# Fitting a nanobody to a basic patch on ribosomal protein L21e

A surface rich in lysine and arginine poses a double problem. Each side chain ends in a positive charge that needs water or a polar partner, yet its stem is greasy. This site on 50S ribosomal protein L21e, from a Candidatus Woesearchaeota archaeon, mixes such residues with leucines and valines across strands and loops. Every structure and every gain or loss described here is a computational estimate, not a measurement.

Target sequence: MAKRILRKGRIFRVTRDPKTKTIRGSLKAFPSGAEIEFVPVSNKVFEQYDEVLFALTKGDDMGRNKKAVIVKKVKQGRKR

Starting nanobody, numbered sequentially rather than by an antibody scheme: QVQLVETGGGLVQPGGSLKLSCAASGSTSSIDQMGWYRQAPGKQRELVATMYDGDRIYSEDSVKGRFTISRDNAKNTVYLQMNSLKPEDTAVYYCNADVGSGSNPEYWGQGTQVTVSS

Co-folded model of the target and the binder:
Amino acid sequence: MAKRILRKGRIFRVTRDPKTKTIRGSLKAFPSGAEIEFVPVSNKVFEQYDEVLFALTKGDDMGRNKKAVIVKKVKQGRKR
Amino acid sequence: QVQLVETGGGLVQPGGSLKLSCAASGSTSSIDQMGWYRQAPGKQRELVATMYDGDRIYSEDSVKGRFTISRDNAKNTVYLQMNSLKPEDTAVYYCNADVGSGSNPEYWGQGTQVTVSS
């Protein structure tokens, strides 16, 4: 049974749809710094620079175009 | 709907051990993850360890090998066994629980103080 591997990253780009309250964007994975689009999130608030745990999706049929499923906030990023 | 109660904090010498407990009550069948955060003076609250996807475990690197999260068979209580404690582990430790629908709402305990000092 395959174990889901959790990785760390930091929220980089964030946009929120005010109608659906869906958050879309990307994170940068630690330590590589690779930018990965995350699966849209509803009913939760993430801000730029928040550190998060995420898992990678399977991707397409060839294992490409993986996205990040955010699992949990590790710590809050920059404050106002 | 979920109440979390932490116990086990205290004052301990460097190199010592403590075991924290968090008992959940209420609508516990909806809980997706349970784990521990901590907040040291002047720092932001940060994740220490969490149990997810049933019995899978994540621990931050700073505590890996020293802290162990576990659960009893009833799955309503999680523990944090803290060994080889260092002064930098001094913080208020909070139990946290997330419910399944995207971790919202989440629940927090009142916190328990851990002080590692000579």

In the starting model, the binder's framework lies along target residues Lys72 to Lys75. Its second variable loop, CDR2, meets the target's N-terminal segment, while CDR3 engages target Lys72. Each step mutates the parent, meaning the best design so far.

## Step 1: Asp53 to Thr and Tyr58 to Glu

This pair greatly weakens predicted binding. In the parent, Asp53 forms a salt bridge with target Arg4, and Tyr58 rests against target Leu6 and Leu53. The variant cannot be placed reliably, but losing both an ion pair and a hydrophobic contact is a plausible cause. The parent stays.

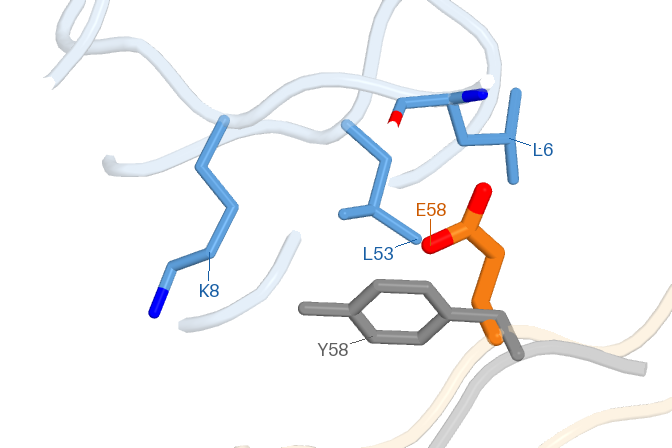
Binder Tyr58 to Glu, overlaid on the parent's pose near target Leu6, Lys8 and Leu53, with the old side chain gray, the new one orange and target residues blue. In every panel, a dashed line is a polar contact in that particular model; the text counts only contacts that most of the models share.

## Step 2: Gln33 to Ile and Arg56 to Glu

This variant is predicted to bind worse and is dropped. The parent's Gln33, in CDR1, grazes target Val71 and Lys72, while its Arg56 lies against target Lys3. An acid might seem to suit that lysine, but the shorter glutamate may sacrifice packing.

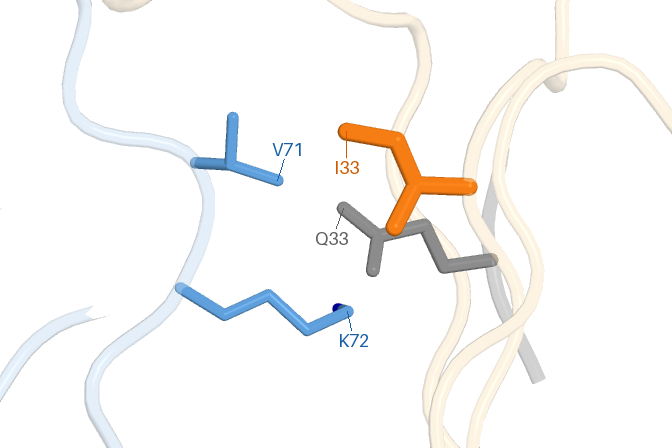
Binder Gln33 to Ile beside target Val71 and Lys72.

## Step 3: Arg56 to Phe and Ser103 to Gly

With these mutations, binding would probably be compromised. A rigid ring may not reproduce the fit of binder Arg56 against target Lys3. Binder Ser103 only brushes target Lys44, though glycine could loosen CDR3. No dependable pose emerges to test either idea.

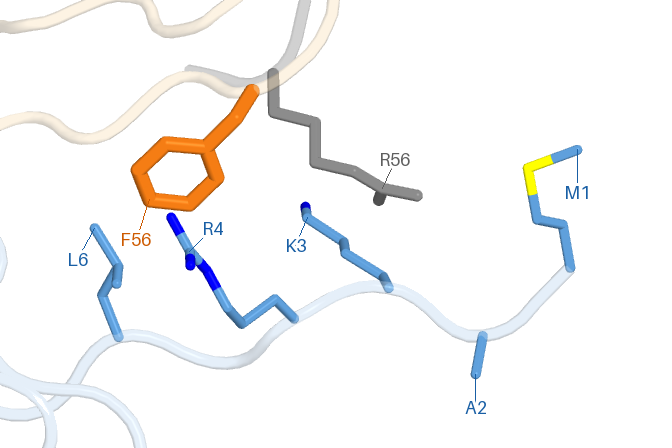
Binder Arg56 to Phe on the parent's pose, near target Lys3, Arg4 and Leu6.

## Step 4: Asp53 to Trp and Asn96 to Ala

The modelled effect is a much looser hold. Tryptophan cannot keep the salt bridge to target Arg4, and alanine lacks the amide with which binder Asn96 can hydrogen-bond to target Lys72. Both cations presumably lose a partner.

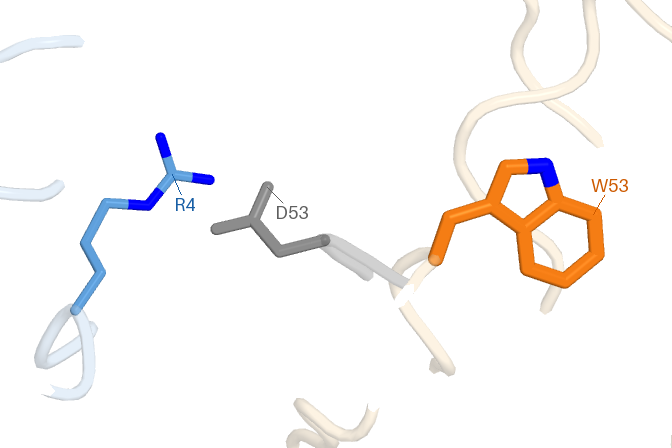
Binder Asp53 to Trp on the parent's pose, beside target Arg4.

## Step 5: Tyr58 to Met and Asp98 to Leu

These mutations sharply weaken computed binding. The parent's Asp98 pairs with the charge of target Lys72, which leucine cannot do. Methionine is greasy enough for target Leu6 and Leu53 but lacks a flat ring, so either mutation could be responsible.

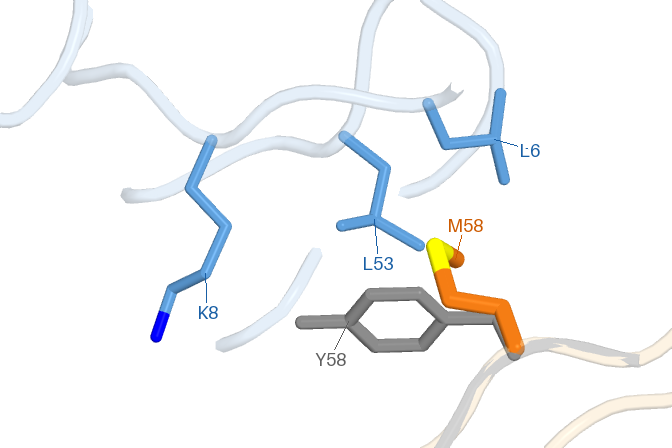
Binder Tyr58 to Met on the parent's pose, near target Leu6, Lys8 and Leu53.

## Step 6: Tyr52 to Trp and Asn96 to Arg

Here the prediction is much worse binding. Binder Tyr52 hydrogen-bonds to the backbone of target Arg4 and leans on target Leu6, a geometry that tryptophan may not match. Arginine replaces a hydrogen-bond partner of target Lys72 with a like charge, which probably repels it.

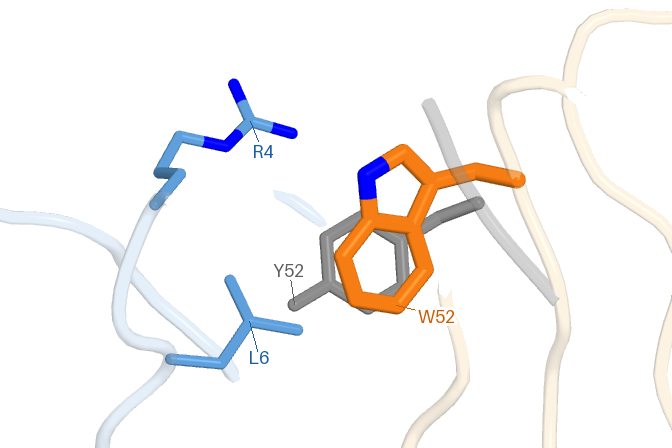
Binder Tyr52 to Trp on the parent's pose, beside target Arg4 and Leu6.

## Step 7: Tyr58 to Arg and Ser103 to Lys

If both were made, binding would probably be badly compromised. The ring covering target Leu6 and Leu53 gives way to a cation, and another arrives near target Lys44. Lost packing and repulsion are both reasonable suspects.

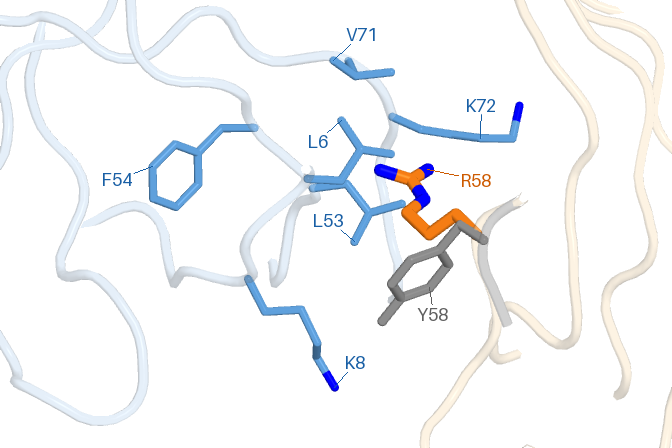
Binder Tyr58 to Arg on the parent's pose, among target residues including Leu6, Lys8 and Leu53.

## Step 8: Tyr52 to Ser and Asn104 to Gly

The expected effect is a looser grip. Binder Asn104 has no lasting contact with the target, so suspicion falls on position 52, where serine is probably too short to reach target Leu6 or the Arg4 backbone.

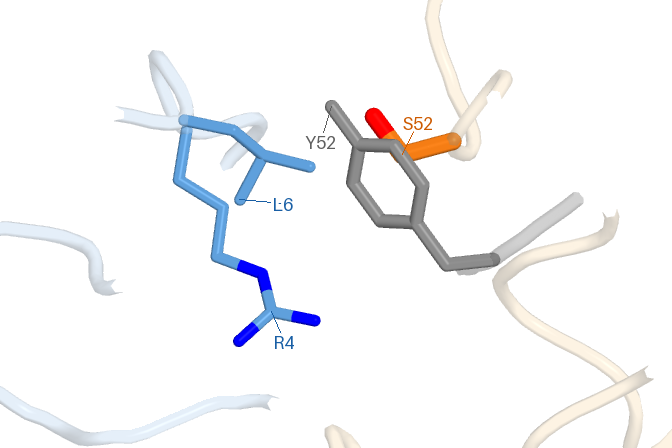
Binder Tyr52 to Ser beside target Arg4 and Leu6.

## Step 9: Asp53 to Tyr and Ser103 to Lys

This combination weakens predicted binding. The binder again gives up the acid that pairs with target Arg4, and again places a lysine near target Lys44. Every replacement of Asp53 has fared poorly, although always alongside a second mutation.

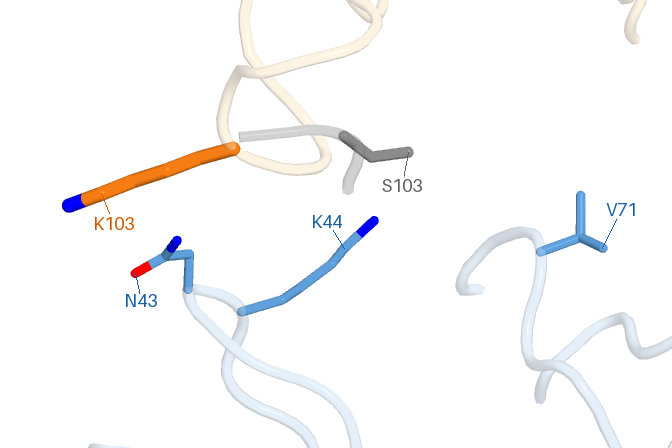
Binder Ser103 to Lys on the parent's pose, near target Asn43, Lys44 and Val71.

## Step 10: Asp98 to Asn and Gly102 to Arg

This variant is computed to bind far worse. Asparagine keeps roughly the shape of aspartate but cannot form a salt bridge with target Lys72, suggesting that the charge matters. Binder Gly102 makes no stable contact, but arginine there adds bulk and positive charge and may share the blame.

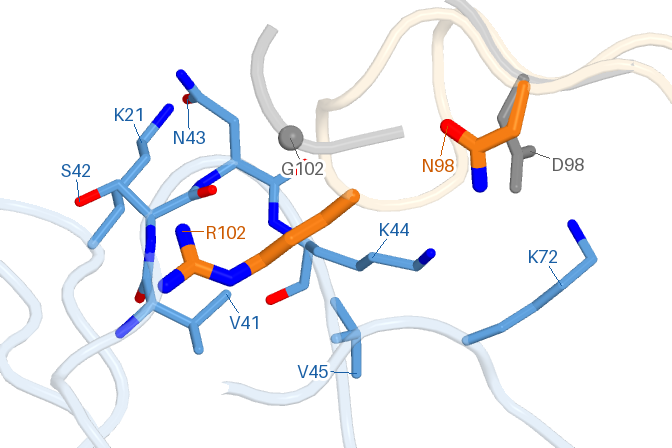
Binder Asp98 to Asn and Gly102 to Arg on the parent's pose, with target residues including Lys21, Lys44 and Lys72.

## Step 11: Arg56 to Phe and Asn104 to Thr

With this pair, binding would probably suffer. Binder Asn104 does not engage the target steadily, so disturbed packing between position 56 and target Lys3 is the likelier cause, as in step 3. The starting design is still the parent.

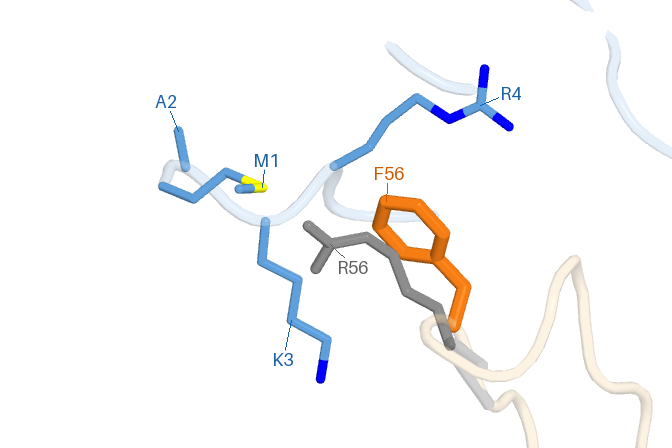
Binder Arg56 to Phe on the parent's pose, beside target Met1 through Arg4.

## Step 12: Ser103 to Gln and Pro105 to Lys

The modelled effect is a tighter hold. The contacts do not explain it: binder position 103 loses its faint touch on target Lys44, and neither new residue settles against the target. Both mutations are carried forward into the new parent.

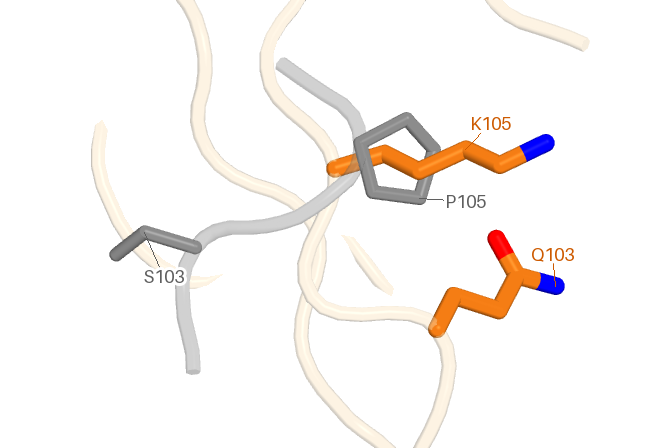
Binder Ser103 to Gln and Pro105 to Lys, with the old binder laid onto the new pose and no target residue close enough to draw.

## Step 13: Arg56 to Phe and Gly100 to Tyr

These mutations greatly weaken predicted binding. In the new parent, Arg56 lies against target Lys3 with their like charges close together. Phenylalanine removes that repulsion, but perhaps also useful packing. Binder Gly100 has no persistent contact, though tyrosine could distort its loop.

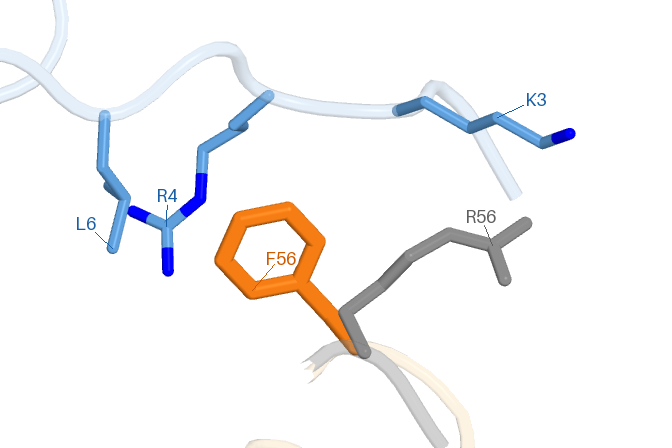
Binder Arg56 to Phe on the parent's pose, near target Lys3, Arg4 and Leu6.

## Step 14: Arg56 to Phe and Gly102 to Gln

This variant is expected to bind much worse, and the parent stays. Binder Gly102 has no steady contact to lose, whereas Arg56 has target Lys3. Phe56 has now lost with four different companions, which suggests, without isolating it, that arginine suits this position better.

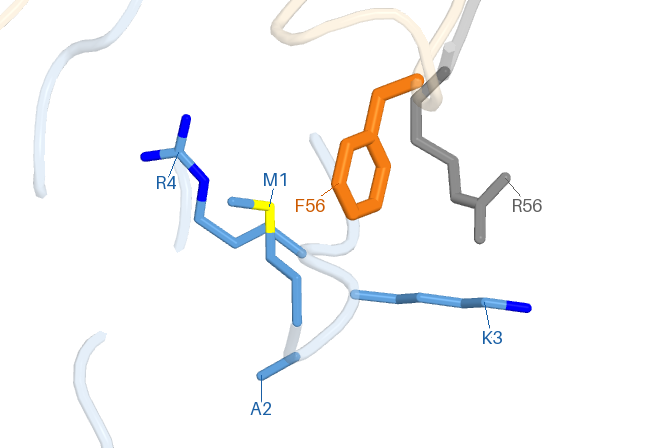
Binder Arg56 to Phe on the parent's pose, beside target Met1 through Arg4.

## Step 15: Gln33 to Phe and Tyr58 to Trp

If these were made, binding would probably be greatly improved. Where binder Gln33 only grazes target Val71 and Lys72, Phe33 packs against both and reaches target Arg4 and Leu6. Binder Trp58 keeps the contact with target Leu53 and adds Val74. The rings plausibly cover aliphatic side chains and the stems of the basic ones, though neither can take sole credit.

Nearby, binder Asp32 gains a salt bridge to target Arg4, and binder Asp53 gains packing against target Lys3 and a hydrogen bond to the Arg4 backbone. The charges of binder Arg56 and target Lys3 no longer crowd each other. Both mutations are kept.

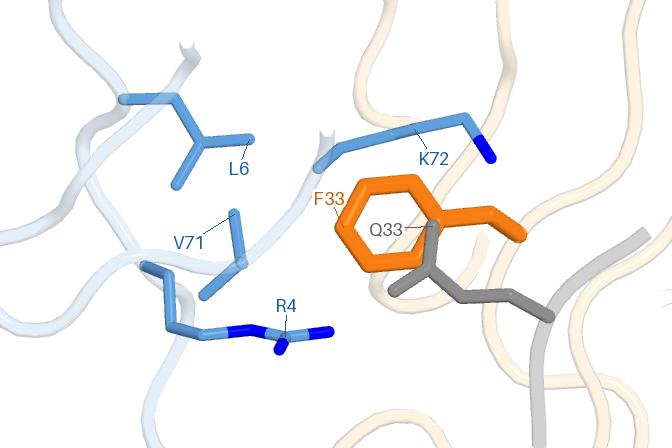
Binder Gln33 to Phe among target Arg4, Leu6, Val71 and Lys72.

## Step 16: Phe33 to Gly and Thr50 to Arg

The computed effect is a far looser hold, so the parent is retained. Glycine removes the ring that contacts target Arg4, Leu6, Val71 and Lys72. Binder Thr50 only skims target Lys72, and arginine there may crowd and repel it. The variant's own pose is uncertain.

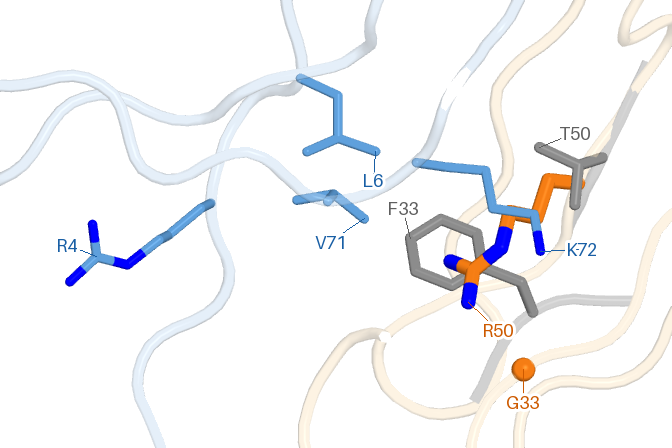
Binder Phe33 to Gly and Thr50 to Arg near target Arg4, Leu6, Val71 and Lys72.

## What this target wants from a binder

The best design comes from step 15 and carries Gln33 to Phe, Tyr58 to Trp, Ser103 to Gln and Pro105 to Lys. It is predicted to bind far better than the start, with a confidently modelled interface.

Final sequence: QVQLVETGGGLVQPGGSLKLSCAASGSTSSIDFMGWYRQAPGKQRELVATMYDGDRIWSEDSVKGRFTISRDNAKNTVYLQMNSLKPEDTAVYYCNADVGSGQNKEYWGQGTQVTVSS

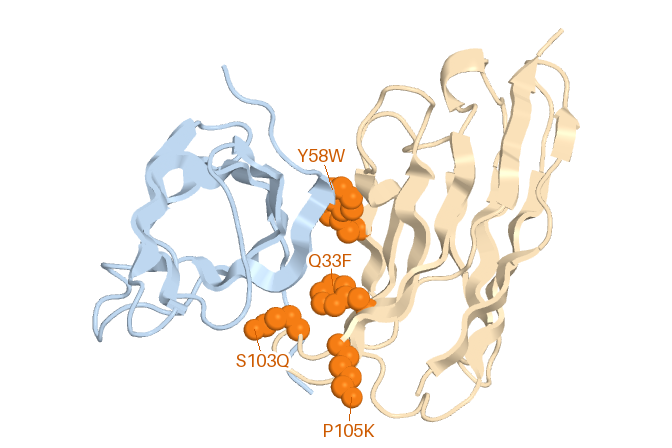
The final complex, with the target pale blue, the binder pale orange and side chains that differ from the start as orange spheres.

The predictions favor aromatic packing combined with partners for the target's charges. Binder Phe33 spans the target's N-terminal segment and its Val71 and Lys72, binder Tyr52 covers target Leu6, and binder Trp58 covers target Leu53 and Val74. Among the binder's acids, Asp32 and Asp53 pair with target Arg4, Asp55 with target Lys3, and Asp98 with target Lys72, which also hydrogen-bonds to binder Asn96. The framework's Tyr37 and Leu47, never mutated here, hydrogen-bond to the target's backbone at Lys73 and Val74.

The predictions disfavor removing the acids at binder positions 53 and 98, losing the rings at 33, 52 and 58, and putting arginine at 50, 58 or 96. Charge alone is a poor guide, however. Binder Arg56, which in the final model lies against target Lys3 and hydrogen-bonds to the Arg4 backbone, appears worth keeping. Because all mutations come in pairs, each of these single-position preferences remains an inference.